Target, a Fur family transcriptional regulator from Klebsiella pneumoniae (possibly a single domain): MIESKKIRISPLRERVYNFVSHAKEKGPSAYQILELMKKYNPNAKPATVYRSLDYLQQAGIIVKIECCSKFIKKNNLSSDV

Starting antibody Fv: VH: QVQLVQSGAEVKKPGSSVKVSCKASGGSVSSIVVSWVRQAPGQGLEWMGWIYGSYRDTNYAQKFQGRVIITADESSNTAYMELNSLKSEDTAVYYCAKEPPIDLDTDVDSDSIYWAIWGQGTMVTVSS VL: DIVLTQTPLSLPVSLGDQASISCRSSQSLVDSFGDNALHWYLQKPGQSPKLLIYKASNRDSGVPDRFSGSGSGTDFTLKISRVEAEDLGVYFCSQSLDESSITFGAGTKLELK

Here is the predicted structure of the unmutated complex.
């Protein structure tokens, strides 16, 4: 029996995910995501954005490319079971 | 549960440096904010700075800018606080403290930084 | 820096009393999520601080329900409905509205009469 994971998608998490998923082939860095967030909320705080990225990684929706500290969406979620 | 174990007490001379370690178990030192807070004998709490280890991003209290260095080592799961140019006023207990870990079911968006997990404290005495 | 003023600095009580501790901020602590960035800690004699209340009113796991936090903006209160011996110690409020300048109140010592 495959257990499905329940993920909470807040407006903040959705926005961060959208920046990652709509990025071109290299994906954005955490710094680029923070700068994009500041266009929507000039008071966006680094730690808050980092926690959102960590949430999405732990949920298995995005992955960090270690060589470049960039984030891309996970392409094949159904094979993770 | 996450636990933080700090290095032992130190006695230092004025002008020297100290590096206090804070080893995490039951969770990653790097995945959320780790802060350093000190308490002089008979005094209140004073925040020194924090690190988000996974992103190597730090913030230091203005009072300690230029004297404090906060780092995290993922391979040893240990955070460090180094305080330079020690003075007698730096005699204090130094604590590391960590935010609650992320729980996928209950975690909500927040700008707040608060510490559910504290190390046991490290006494640093600065005397000639 | 955001200044937190705690009153009283010393609070003598008898066991079973209700206790009330005030923390007043020099500016509003309401953040961009609408949360109050104000937190309460207890430091028992010889121990590390322990989180009691986060974001003004949320009890941390394992904190007895005799502890309650209230307030918004600049004025915050921690209440203990029936003081027990294990509640004695120093209570600190802390603000995290400015993540680059986190500050604490001076503390309130809860002690027996």
């Amino acid at each position: 029996m495959i257990e499905s994971k329940k993920i909470r998608i807040s407006p903040l998490r959705e926005r961060v995910y959208n920046f990652v998923s709509h990025a071109k082939e290299k994906g954005p860095s955490a710094y680029q995501i923070l700068e994009l967030m500041k266009k929507y909320n000039p008071n966006a705080k680094p730690a808050t954005v980092y926690r959102s990225l960590d949430y999405l990684q732990q949920a298995g929706i995005i992955v960090k490319i270690e060589c470049c500290s960039k984030f891309i969406k996970k392409n094949n979620l159904s094979s993770d079971v | 549960q996450v636990q933080l174990v700090q290095s032992g007490a130190e006695v230092k001379k004025p002008g020297s440096s100290v590096k206090v370690s804070c080893k995490a178990s039951g969770g990653s030192v790097s995945s959320i904010v780790v802060s350093w807070v000190r308490q002089a004998p008979g005094q209140g709490l004073e925040w020194m700075g924090w690190i988000y280890g996974s992103y190597r991003d730090t913030n230091y209290a203005q009072k300690f800018q230029g004297r404090v260095i906060i780092t995290a080592d993922e391979s040893s799961n240990t955070a460090y606080m180094e305080l330079n140019s020690l003075k007698s006023e730096d005699t204090a207990v130094y604590y590391c403290a960590k935010e609650p870990p992320i729980d996928l079911d209950t975690d909500v968006d927040s700008d707040s930084i608060y510490w559910a997990i504290w190390g046991q404290g490290t006494m640093v005495t600065v005397s000639s | 820096d955001i200044v937190l003023t705690q009153t009283p600095l010393s609070l003598p009580v008898s066991l079973g009393d209700q206790a009330s501790i005030s923390c007043r901020s020099s500016q509003s602590l309401v953040d961009s999520f609408g949360d109050n960035a104000l937190h309460w800690y207890l430091q028992k004699p010889g121990q590390s601080p322990k989180l009691l209340i986060y974001k003004a009113s949320n009890r941390d796991s394992g904190v007895p329900d005799r502890f309650s936090g209230s307030g918004s903006g600049t004025d915050f209160t921690l209440k203990i409905s029936r003081v027990e011996a294990e509640d004695l110690g120093v209570y600190f409020c802390s603000q995290s509205l400015d993540e680059s300048s986190i500050t604490f109140g001076a503390g309130t010592k809860l002690e027996l009469k």

The site centers on the target's helical stretch from Pro46 to Ala59, together with Leu12, Arg13 and Ala30 in other helices, Lys64 and Phe71 in strands, and loop residues such as Ser10, Asn43 and Lys45. Antibody residues carry H: or L: and are numbered sequentially along each chain; unprefixed residues are the target's. All structures and binding effects here are computed, not measured. Each mutant is built on and compared with the reference, the best design so far.

The first mutant combines H:I102E and H:T106D in CDR-H3. H:Ile102 lies against Arg51, Asp54, Tyr55 and Gln58, while H:Thr106 only grazes Arg8. The predicted effect is strongly negative. H:Glu102 forms a salt bridge with Arg13 and the H:Asp106 backbone bonds to it too, but of the old packing only Arg51 remains. The new polar contacts probably cannot repay the lost cover of the helix.

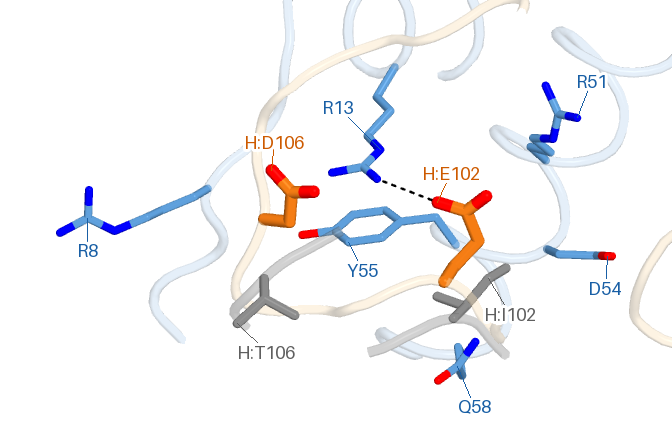
H:I102E and H:T106D near Arg13, Arg51 and Tyr55, with old side chains gray, new ones orange and target residues blue. Here and below, any dashes link polar atoms that lie close in one sampled model; only those that persist from model to model count as bonds in the text.

H:Y52D comes paired with H:D111Y. In CDR-H2, H:Tyr52 contacts Ala47, Tyr50 and Asp54, and hydrogen-bonds to Asp54 and the Arg51 backbone; H:Asp111 touches Lys45 and bonds to Thr48. The predicted effect is again strongly negative, and no reliable binding mode emerges. Placing a carboxylate beside Asp54 and removing one beside Lys45 could each be costly.

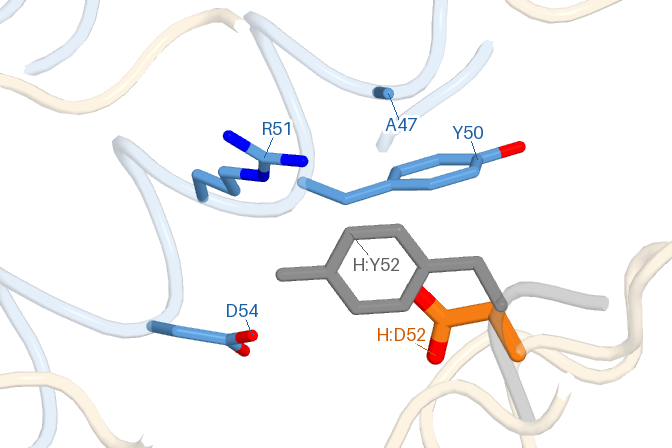
H:Y52D with Ala47, Tyr50, Arg51 and Asp54.

Next are H:D57Y and H:S110T. H:Asp57 touches and hydrogen-bonds to Tyr50, and H:Ser110 bonds to Thr48 through its backbone. The predicted effect is positive, so both substitutions enter the reference. H:Tyr57 rests on Pro46 as well as Tyr50, while H:Thr110 keeps the backbone bond. A ring plausibly suits that proline and tyrosine surface, though neither change is tested alone.

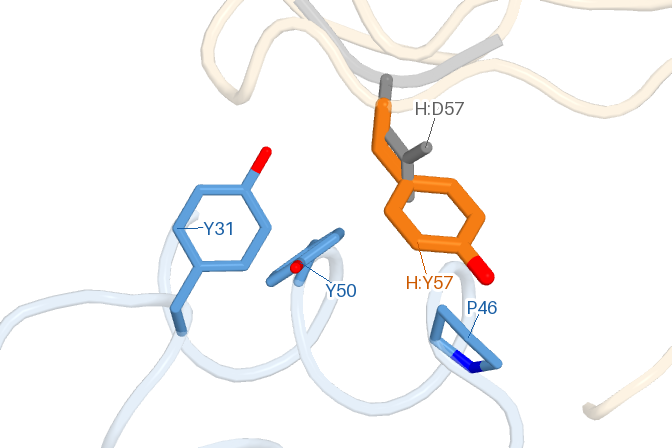
H:D57Y with Tyr31, Pro46 and Tyr50.

H:I102F and H:D111Q alter the isoleucine on the central helix and the aspartate at Lys45 and Thr48. A large negative effect is predicted. H:Phe102 keeps Tyr55 and Gln58 but loses Arg51 and Asp54, and H:Gln111 stays by Lys45 without bonding to Thr48. A poorly fitting ring, the lost charge and bond, or both may be responsible.

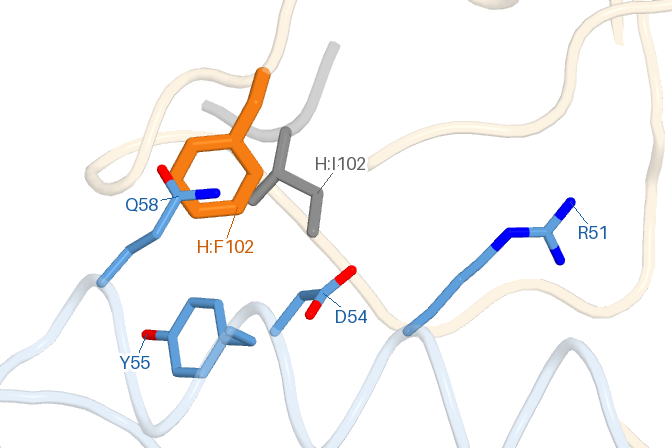
H:I102F with Arg51, Asp54, Tyr55 and Gln58.

Another mutant carries H:Y55S and H:L104N. H:Tyr55 sits among Ala30, Tyr50, Leu53, Asp54 and Phe71, hydrogen-bonding to Asp54 and Gln57. H:Leu104 covers Tyr55, Gln58 and Ala59, with a backbone bond to Tyr55. The predicted effect is sharply negative, and the complex cannot be modelled with confidence. Small polar side chains presumably leave both greasy patches uncovered.

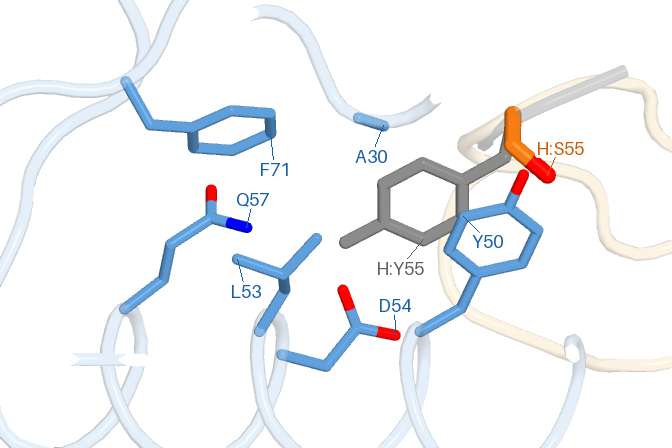
H:Y55S, overlaid on the reference pose, with Ala30, Tyr50, Leu53 and Phe71.

H:L104V shortens that same leucine, while H:V108D replaces a valine that merely brushes Arg8, Arg13 and Arg51. The predicted effect is neutral. H:Val104 preserves the leucine's contacts, so a smaller aliphatic group seems sufficient. H:Asp108 pairs with Arg8, but H:Asp107 loses its salt bridges to Arg13 and Arg51, possibly cancelling any gain.

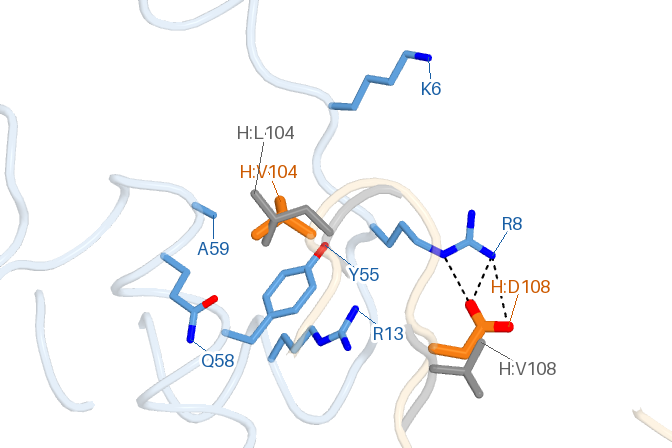
H:L104V and H:V108D with Arg8, Arg13, Tyr55, Gln58 and Ala59.

H:V108I enlarges the loosely engaged valine on its own. No real change is predicted. The isoleucine just skims Arg13, so the extra carbon apparently finds little to bury.

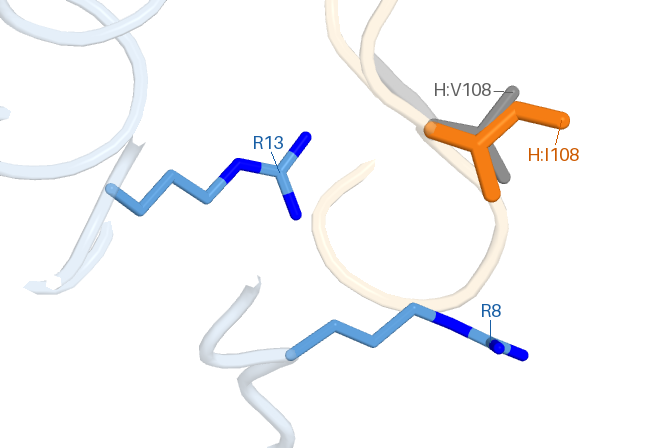
H:V108I with Arg8 and Arg13.

H:D107Y replaces an aspartate that forms salt bridges with Arg13 and Arg51, bonds to Arg13 through its backbone and touches Tyr55. Here the predicted effect is positive, and this mutant becomes the reference. H:Tyr107 lies against all three residues, and the backbones of H:Thr110 and H:Ser112 gain bonds to Arg51. Arginine offers a flat guanidinium and an aliphatic stem as well as a charge, and covering these may be worth more than exposed ion pairs.

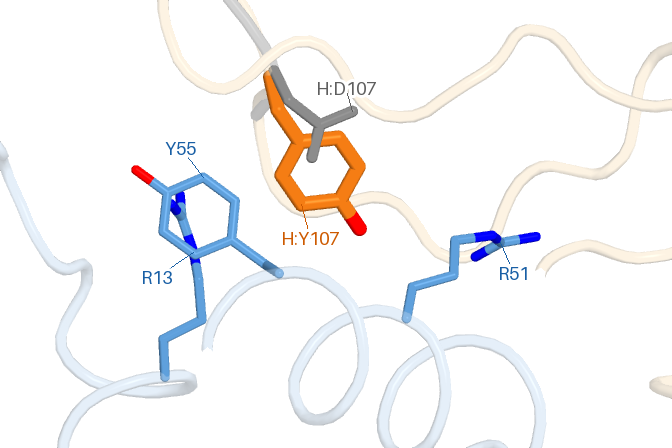
H:D107Y with Arg13, Arg51 and Tyr55.

With H:I102H and H:T110S, the outgoing isoleucine touches Arg51, Asp54 and Tyr55, and the threonine's backbone bonds to Thr48 and Arg51. The pair has a neutral predicted effect. H:His102 keeps Arg51 and adds a backbone bond to Gln58, so isoleucine is not indispensable, at least with H:Tyr107 present. H:Ser110 retains its bonds, as expected for main-chain interactions.

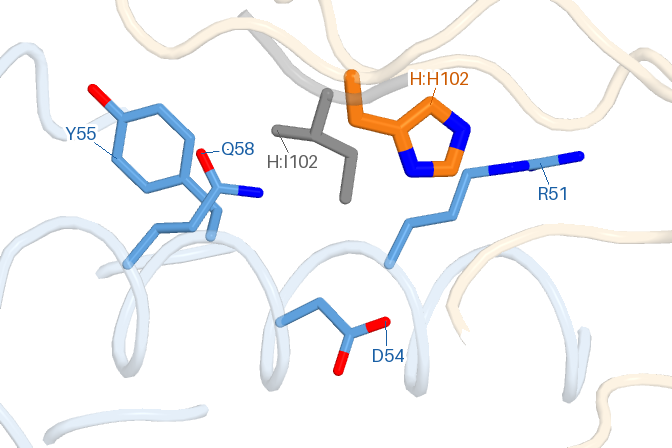
H:I102H with Arg51, Asp54, Tyr55 and Gln58.

H:Y52I is a single substitution of the tyrosine now spanning Ala47, Tyr50, Arg51 and Asp54, with bonds to Asp54 and the Tyr50 backbone. Its predicted effect is negative. Isoleucine touches only Tyr50. Hydrophobicity alone seems insufficient where the ring supplied reach and the hydroxyl a polar anchor.

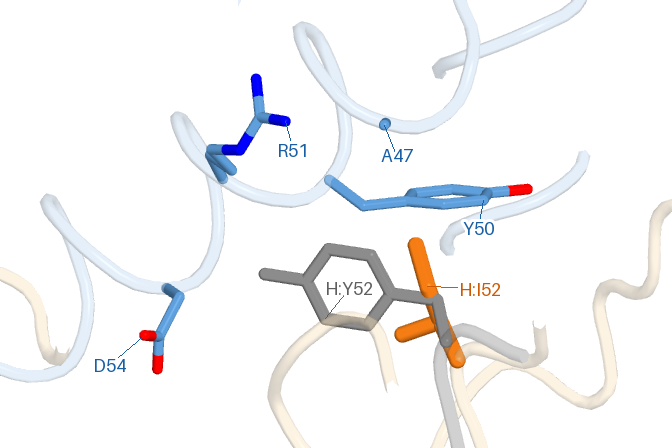
H:Y52I with Ala47, Tyr50, Arg51 and Asp54.

In CDR-L1, L:S32R lengthens a serine that has no consistent target contact. The predicted effect is negligible. The arginine reaches Asn43, but L:Phe33 lets go of Thr48 and L:Glu99 of Lys45, which looks like an even trade.

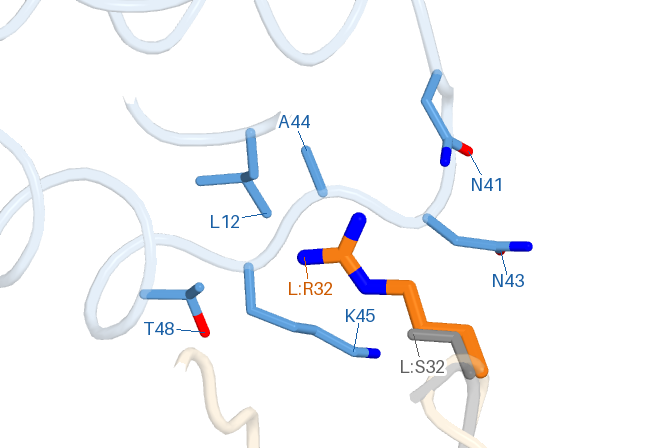
L:S32R with Asn41, Asn43, Lys45 and Thr48.

H:S31H and L:E99W change a CDR-H1 serine at the fringe of Asp54 and a CDR-L3 glutamate against Lys45. Predicted binding stays about level. H:His31 hydrogen-bonds to Asp54, and L:Trp99 contacts Lys45 and Ala47. Both appear to fit, and the contacts do not explain the lack of gain.

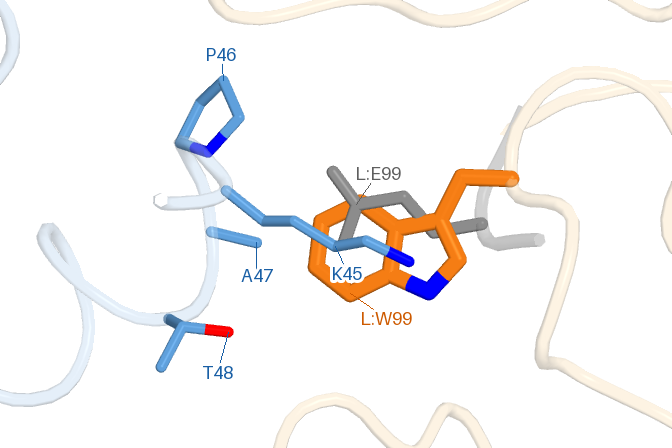
L:E99W with Lys45, Pro46, Ala47 and Thr48.

H:Y55D with H:L104N revisits the tyrosine beside Leu53 and Phe71 and the leucine over Tyr55, Gln58 and Ala59. The predicted effect is heavily negative. H:Asp55 holds only Tyr50, by packing and a hydrogen bond, and H:Asn104 disengages. New bonds from H:Ser54 to Lys64 and Ser69 do not rescue it. Lost nonpolar burial is the likely cause, though the shares of the two positions are unknown.

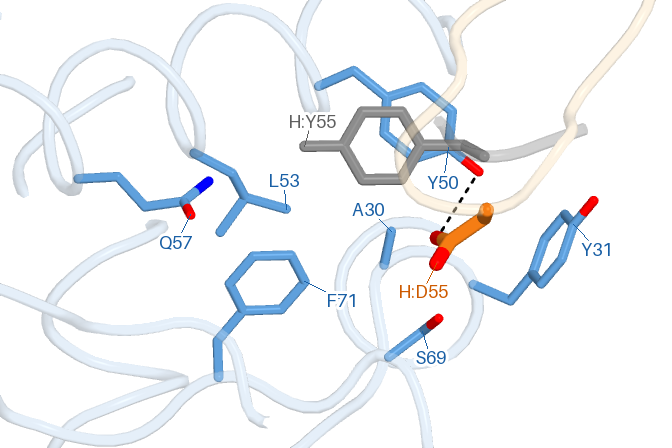
H:Y55D with Ala30, Tyr50, Leu53, Gln57 and Phe71.

H:Y57H and H:E99D swap the ring on Pro46 and Tyr50 and shorten the acid paired with Arg51. The predicted effect is essentially nil. H:His57 keeps both contacts and hydrogen-bonds to Tyr50, while H:Asp99 keeps the salt bridge. Each seems to preserve the feature that matters, a ring or a negative charge.

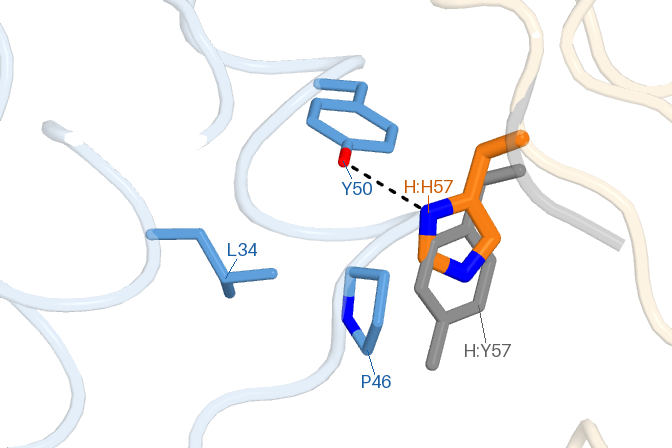
H:Y57H with Leu34, Pro46 and Tyr50.

H:I32G is then combined with L:S32R. The CDR-H1 isoleucine hardly reaches Asp54, and the light-chain serine has no stable partner. This combination has a positive predicted effect, and both are carried forward. L:Arg32 again meets Asn43, while H:Gly32 remains marginal. Since L:S32R alone was neutral on the same reference, the gain points to the glycine, by itself or together with the arginine. The contacts do not explain it; relieved crowding or a freer backbone is only a guess.

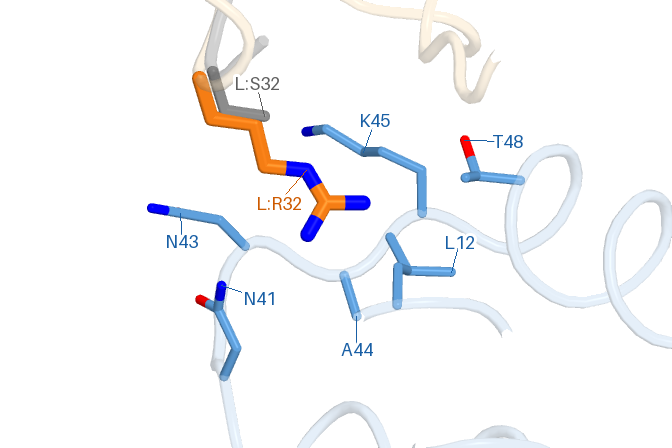
L:S32R with Leu12, Asn43, Lys45 and Thr48.

H:Y52S and H:Y55R replace the two CDR-H2 tyrosines that bond to Asp54 and cover the surface from Ala47 across to Phe71. The effect is predicted to be negative. H:Ser52 touches only Tyr50, and H:Arg55 finds no lasting contact despite the nearby acid. A new salt bridge from H:Glu74 to Lys64 apparently cannot make up for the missing rings.

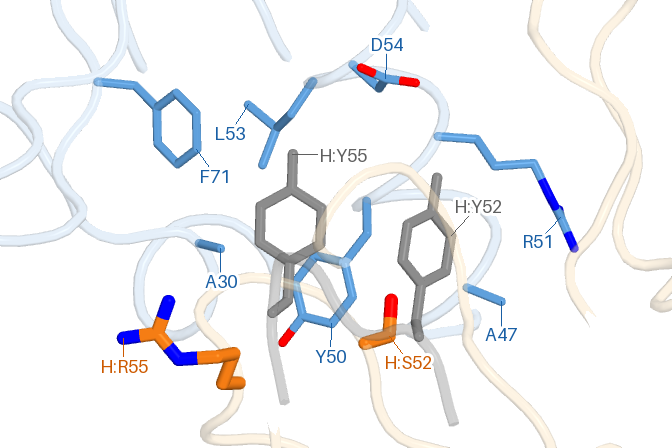
H:Y52S and H:Y55R with Ala47, Tyr50, Leu53, Asp54 and Phe71.

H:S112E changes a serine whose backbone bonds to Arg51. The predicted effect is neutral. Glutamate keeps that bond and forms no salt bridge, suggesting that the main chain does the work here.

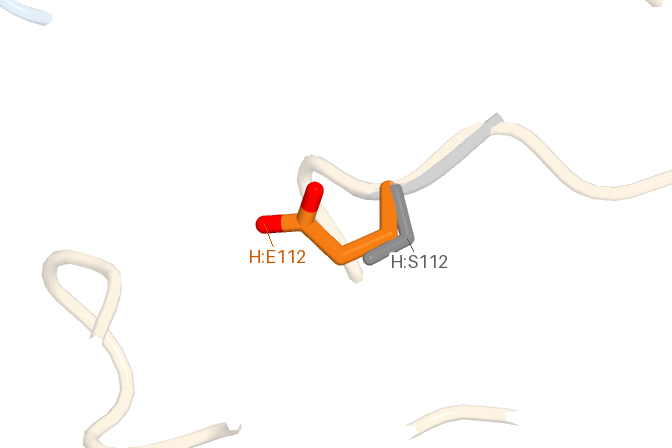
H:S112E, with no target residue close enough to be drawn.

The best design overall carries H:I32G, H:D57Y, H:D107Y, H:S110T and L:S32R. It has a confidently modelled interface and a large positive predicted effect relative to the start.

Its sequence: VH: QVQLVQSGAEVKKPGSSVKVSCKASGGSVSSGVVSWVRQAPGQGLEWMGWIYGSYRYTNYAQKFQGRVIITADESSNTAYMELNSLKSEDTAVYYCAKEPPIDLDTYVDTDSIYWAIWGQGTMVTVSS VL: DIVLTQTPLSLPVSLGDQASISCRSSQSLVDRFGDNALHWYLQKPGQSPKLLIYKASNRDSGVPDRFSGSGSGTDFTLKISRVEAEDLGVYFCSQSLDESSITFGAGTKLELK

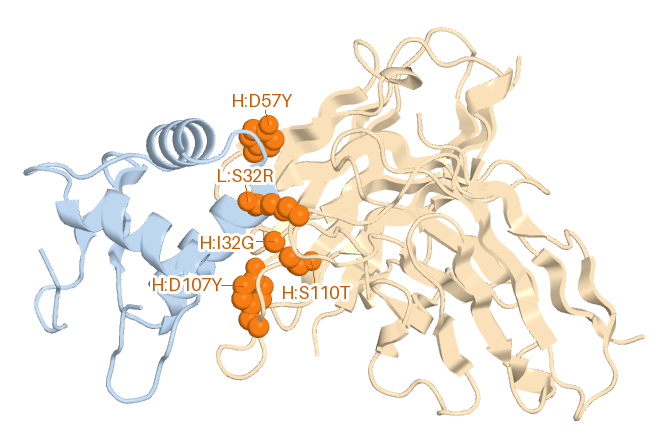
The final complex, with the target pale blue, the antibody pale orange and side chains that differ from the start as orange spheres.

For this target, the predictions favor aromatic cover of the central helix and its flanks. That means tyrosine at H:52 and H:55 around Tyr50 and Asp54, tyrosine or histidine at H:57 over Pro46, and tyrosine at H:107 against Arg13, Arg51 and Tyr55. Leucine or valine suits H:104, and isoleucine, or possibly histidine, suits H:102. The best design also keeps acids at H:99 for Arg51, H:109 for Arg13 and H:111 beside Lys45 and Thr48. Positions H:110 and H:112 bind through the backbone and tolerate the changes tried, and glycine at H:32 is favored in the company of L:Arg32.

The main thing to avoid is trading the CDR-H2 tyrosines for smaller or charged residues. Asparagine at H:104, glutamate or phenylalanine at H:102 and replacements of H:Asp111 are also suspect, although each was seen only alongside another substitution. Adding acids simply because the site is rich in arginine brings no predicted gain in these mutants.